The target is a DUF503 domain-containing protein from Candidatus Coatesbacteria, or possibly one domain of it. Its site spans a helix and the neighbouring strands and loops, with a mix of charged, polar and aromatic side chains. All structures and outcomes here are computed, and nothing has been measured.

Target sequence: MLYVGVLEAELFIPEARSKKERRRVVNSLKERARSRYKIAAAEVGDADRLQAATLAFATAAGSCTTVEETLDTIERLVYSGEAEVTWIRRAVRSAEELWD

Starting binder, an 81-residue minibinder: SYIGPVLEVLSYLKEKYSKNARAVRNIDKLKTIYGQGRLKEGKLAVEGLAESKDPDIREAMQFLLEPVNIWEAADKAANNQ

Each design is built on the incumbent, the best binder so far, and compared with it. The starting binder cannot be placed reliably on the target, so its contacts are unknown.

## Design 1: R25->K

R25, in the binder's second helix, has no known partner and becomes lysine. Predicted binding is weaker, and the placement stays uncertain. Both residues are positive, so arginine's longer reach or broader hydrogen-bonding group may matter.

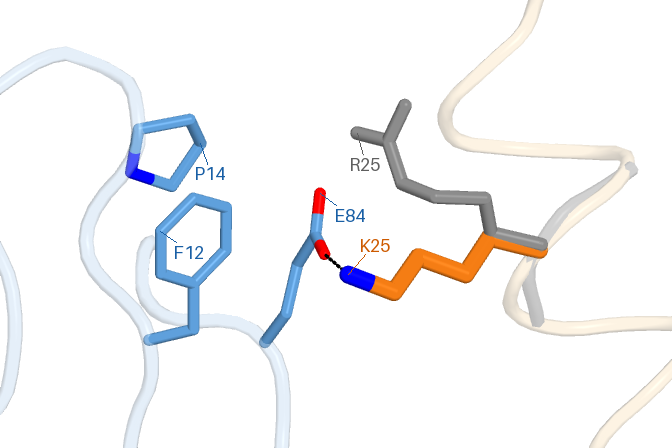
R25->K near target F12, P14 and E84, with the old side chain gray, the new one orange and target residues blue. Each close-up shows one of several predicted models, with close polar atoms joined by dashes; the text counts only contacts that most of the models share.

## Design 2: A45->Q

Glutamine replaces the small A45 in the binder's third helix, whose contacts are unknown. The design scores below the incumbent. It has no dependable position either, so crowding by the longer side chain is only a guess.

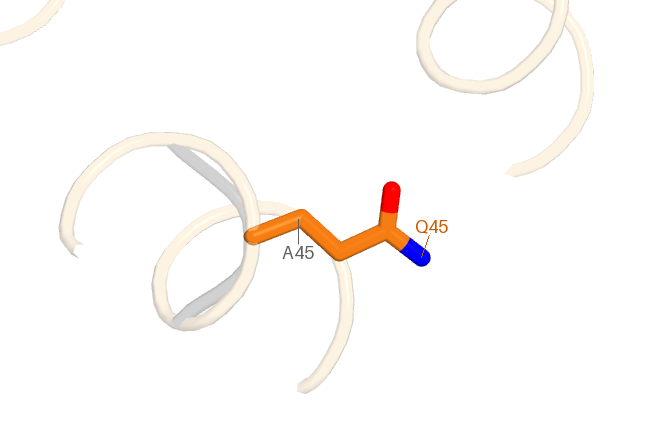
A45->Q, with the old binder laid onto the new pose and no target residue close enough to draw.

## Design 3: R22->K, A45->V, G48->E, S52->Y

These swaps span the binder's second helix (R22), third helix (A45, G48) and following loop (S52), all without established partners. Together they are predicted to be harmful. The docking remains unclear, and no single swap can be blamed.

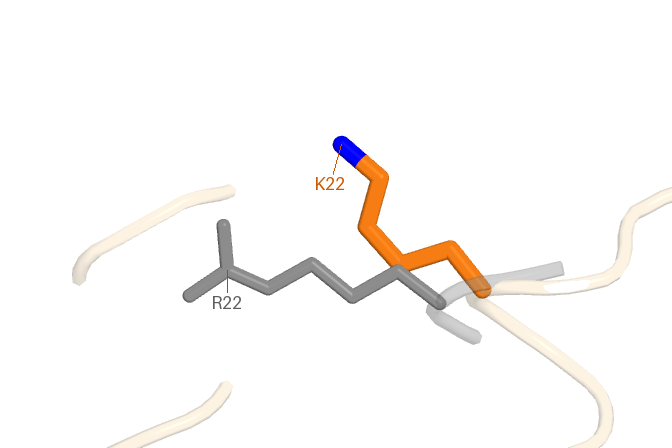
R22->K, with the old binder overlaid on the new pose and no target residue in range.

## Design 4: R22->K, K40->M, A45->S, S52->D

R22, A45 and S52 change again, along with K40 in the binder's third helix, all still without known contacts. The set is expected to hurt. It makes the binder more negative, but no reliable interface emerges to link that to the result.

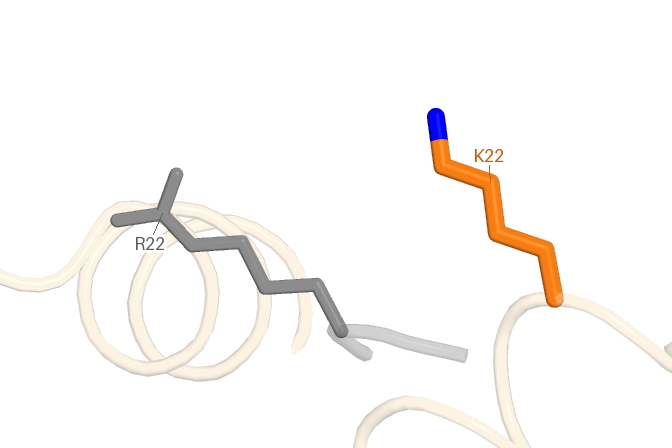
R22->K in this combination, with the old binder overlaid on the new pose and no target residue in range.

## Design 5: E51->S

E51, late in the binder's third helix and with no assigned partner, shortens to serine. Predicted binding weakens, and the binder's position is still unresolved. Serine favors helices less than glutamate does, which could contribute.

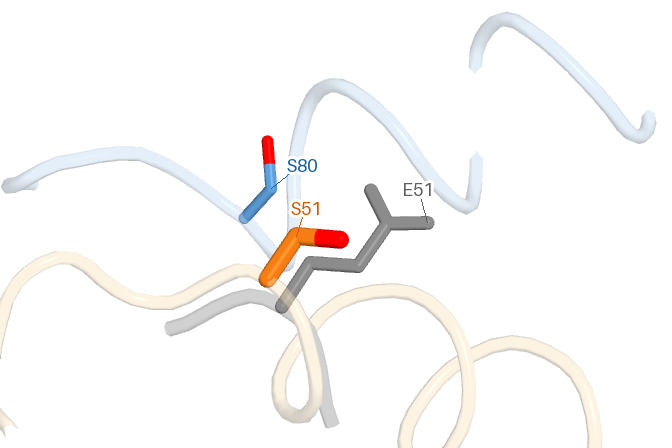
E51->S beside target S80.

## Design 6: L49->R

This swap puts a charge in place of L49, a hydrophobic residue of the binder's third helix with unknown contacts. It scores below the incumbent. The pose is again uncertain, though the position may prefer a nonpolar side chain.

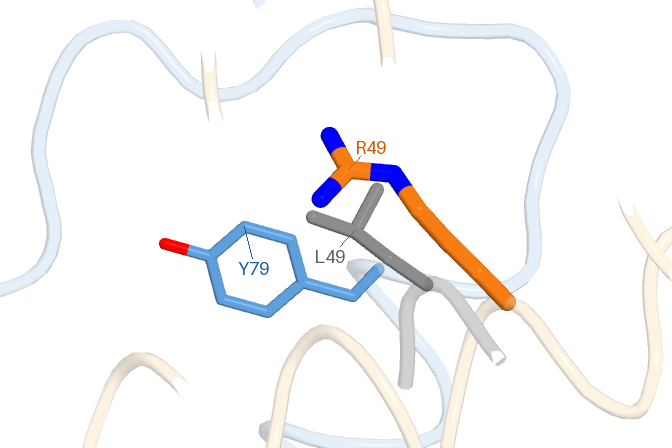
L49->R beside target Y79.

## Design 7: L49->I

The same leucine, its partners still unknown, becomes its isomer isoleucine. The swap is predicted to be harmless but brings no gain, so the incumbent stays. No firm placement appears, and keeping the size and hydrophobicity plausibly explains the tie.

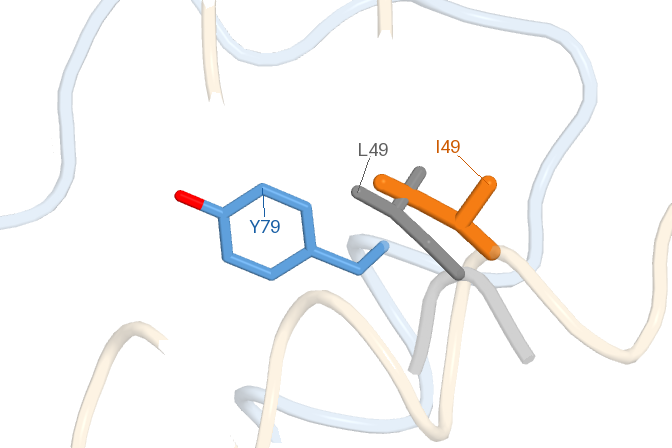
L49->I beside target Y79.

## Design 8: G48->E

G48, in the binder's third helix, has no side chain and no known contact. Replacing it with glutamate is expected to hurt. Added bulk or charge could be responsible, but the model is too uncertain to say.

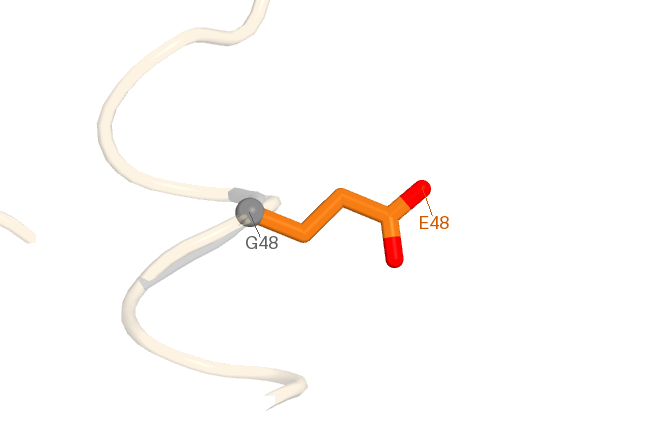
G48->E, with the old binder laid onto the new pose and no target residue close enough to draw.

## Design 9: K29->E

The charge is reversed at K29, in the binder's second helix, where no partner is established. Predicted binding is weaker. The complex remains ill-defined, although an acid might be repelled by this site's several acidic residues.

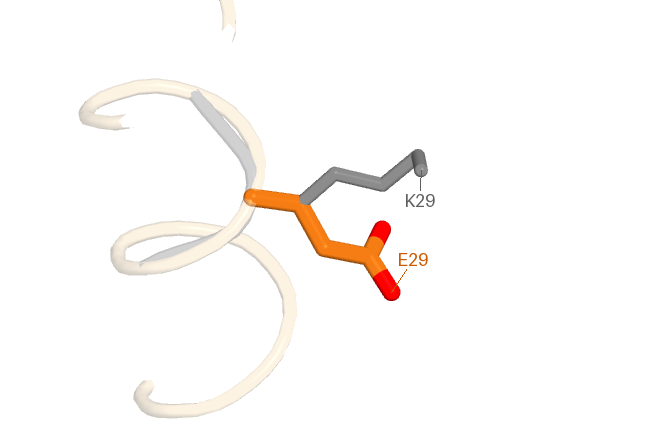
K29->E, with the old binder overlaid on the new pose and no target residue in range.

## Design 10: K29->A

K29, still without assigned contacts, is trimmed to alanine. This design scores below the incumbent and cannot be placed reliably. Since both removing and reversing the charge cost something, a long, positive side chain probably suits the position.

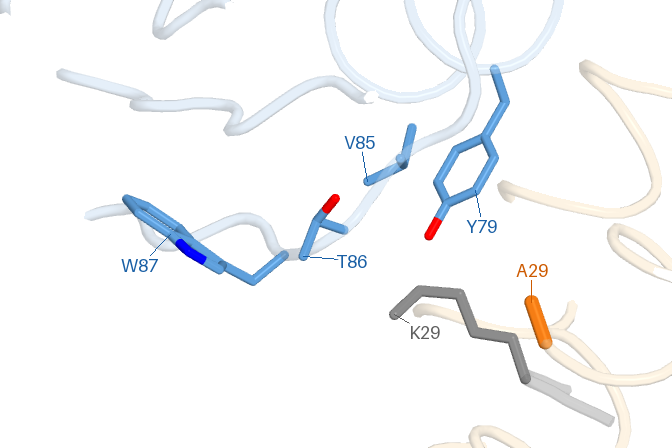
K29->A near target Y79, V85, T86 and W87.

## Design 11: F63->Y

F63, in the binder's fourth helix and with no known partner, gains a hydroxyl as tyrosine. Predicted binding is far stronger, and this design becomes the incumbent. The binder now has a defined position on the target, yet Y63 makes no consistent contact with it. The effect may be indirect, perhaps through how the binder's helices settle together.

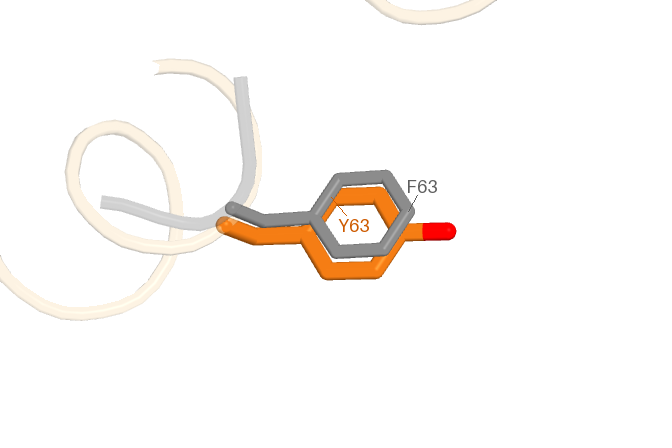
F63->Y, with no target residue close enough to draw.

## Design 12: L49->Q

In the new incumbent, binder L49 rests against target Y79. Swapping it for glutamine is predicted to be harmful. Q49 still meets Y79, but a polar amide is probably a poorer partner for the ring, in keeping with the arginine result.

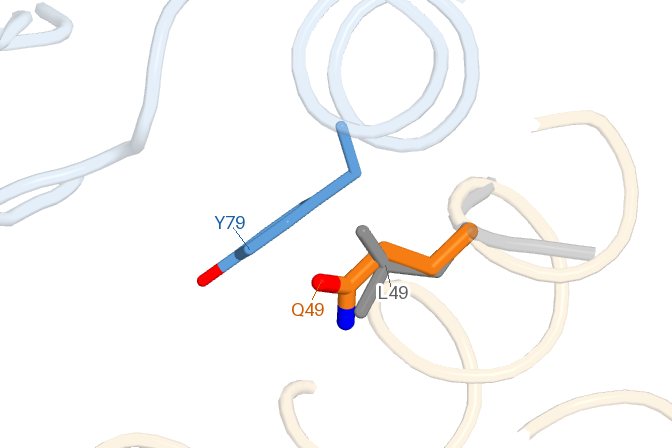
L49->Q beside target Y79.

## Design 13: E51->Q

Binder E51, which only grazes target S80, becomes its neutral counterpart glutamine. Predicted binding is essentially unchanged, and the swap is not kept. Q51 brushes S80 too, while binder L49 loses its contact with target Y79. Given the serine result, length or helix preference may matter more here than charge.

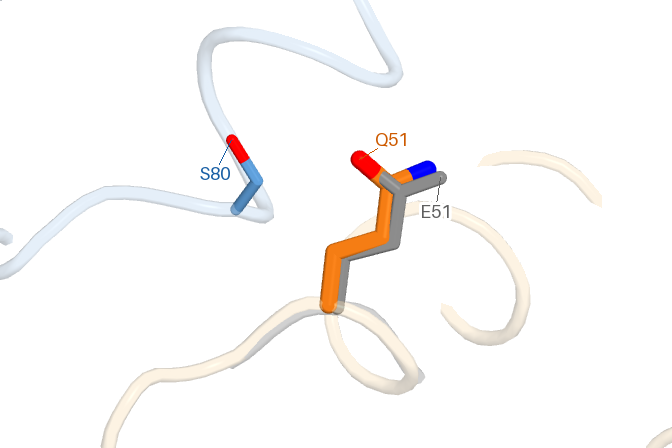
E51->Q beside target S80.

## Design 14: L44->D

L44, in the binder's third helix, lies against target D72, E75 and R76 and is swapped for aspartate. The design scores far below the incumbent, and the binder loses its defined position. Leucine probably covers the nonpolar stems of these side chains, whereas aspartate removes that cover and brings a negative charge close to the target's acids.

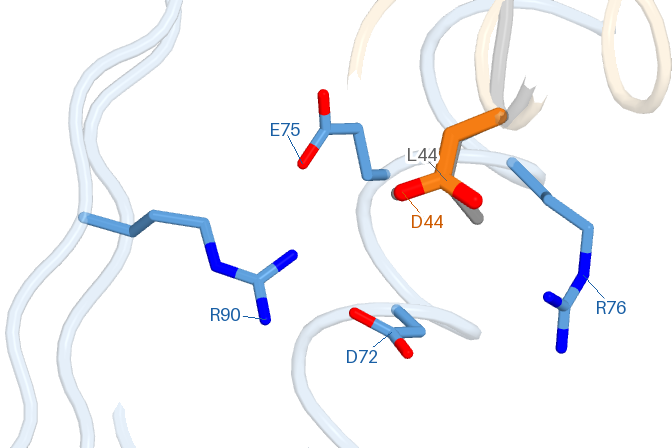
L44->D with target D72, E75, R76 and R90, the variant laid onto the earlier design's pose.

## Design 15: L49->V

Binder L49, in contact with target Y79, shrinks to valine. Predicted binding is much weaker. V49 still touches Y79, and binder R25 and E51 gain packing against target E84 and S80 respectively, so the contacts alone do not explain the drop. As isoleucine is tolerated in the starting binder, the position seems to need enough bulk as well as hydrophobicity.

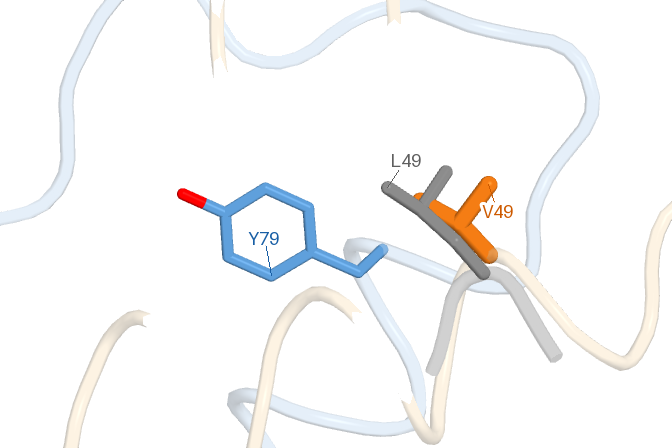
L49->V beside target Y79.

## Design 16: Y12->E, K29->R, E41->P, P55->K

Binder Y12 (first helix) and P55 (fourth helix) have no lasting target contacts. K29 lightly touches target V85 and T86, and E41, in the third helix, sits near the like charge of target E75. The combined swaps are expected to help, and all carry forward in the new incumbent.

R29 lies against target V85 and hydrogen-bonds to its backbone, while P41 only skims E75. E12 and K55 make no regular contact. Binder R22 and R25 also come to rest on target E84 and F12 respectively. Gripping the strand and relieving charge repulsion are both plausible reasons, but no swap is tested alone.

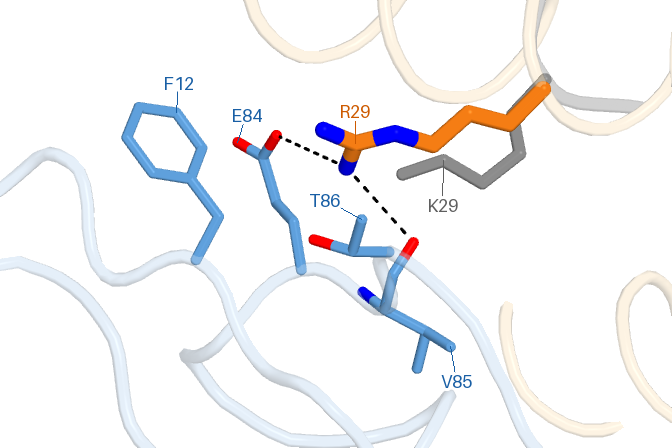
K29->R with target F12, E84, V85 and T86.

## Design 17: K31->M

K31, in the binder's second helix, has no persistent target contact and becomes methionine. The design scores above the incumbent and replaces it. M31 does not engage the target either, so the contacts leave the gain unexplained.

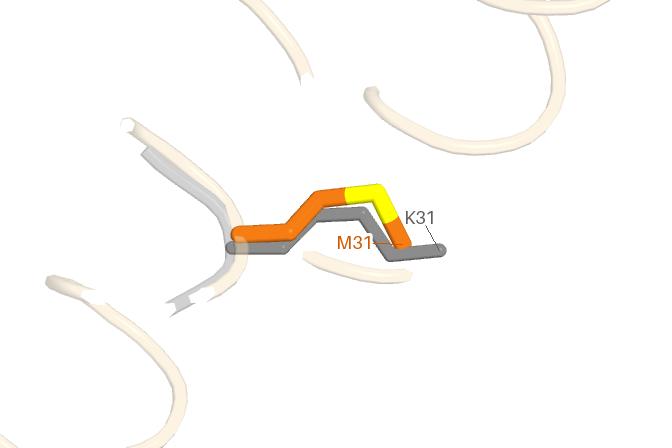
K31->M, with no target residue close enough to draw.

## What the target wants

Design 17 is the best overall, with a confidently modelled interface and far stronger predicted binding than the start. It carries Y12->E, K29->R, K31->M, E41->P, P55->K and F63->Y.

Final sequence: SYIGPVLEVLSELKEKYSKNARAVRNIDRLMTIYGQGRLKPGKLAVEGLAESKDKDIREAMQYLLEPVNIWEAADKAANNQ

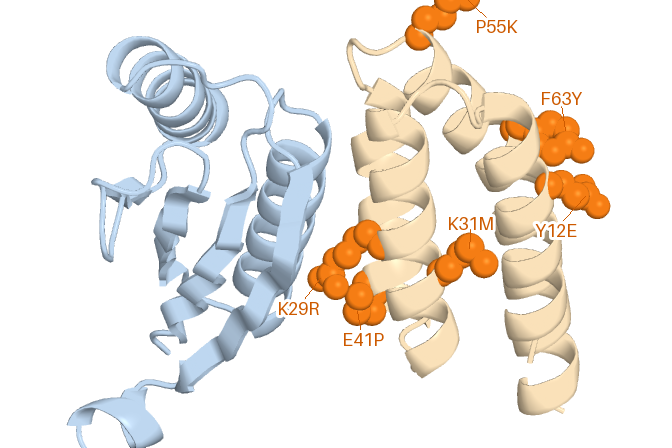
The whole final complex, with the target pale blue, the binder pale orange and side chains that differ from the start as orange spheres.

Along the target's strands and adjoining loop, the predictions favor arginines on the binder's second helix. R22 and R25 form salt bridges with target E84. R22 also hydrogen-bonds to the backbone of target E82, and R25 leans on target F12. In this model, R29 hydrogen-bonds to the backbone of target T86.

Against the target's helix, they favor a nonpolar patch edged by complementary charges. Binder L44 covers target D72, E75 and R76, while A45 and L49 meet target Y79. Position 49 suits leucine or isoleucine, and no tested replacement improves on alanine at 45. Binder K40 pairs with target D72, despite the nearby positive R90, and binder E47 pairs with target R76, though neither pairing is tested on its own. Tyrosine at binder position 63 and methionine at 31 are favored without steady target contact.

In the binder, the predictions argue most strongly against aspartate at 44 and valine at 49. They also disfavor arginine or glutamine at 49, lysine at 25, glutamate or alanine at 29, glutamine at 45, glutamate at 48 and serine at 51.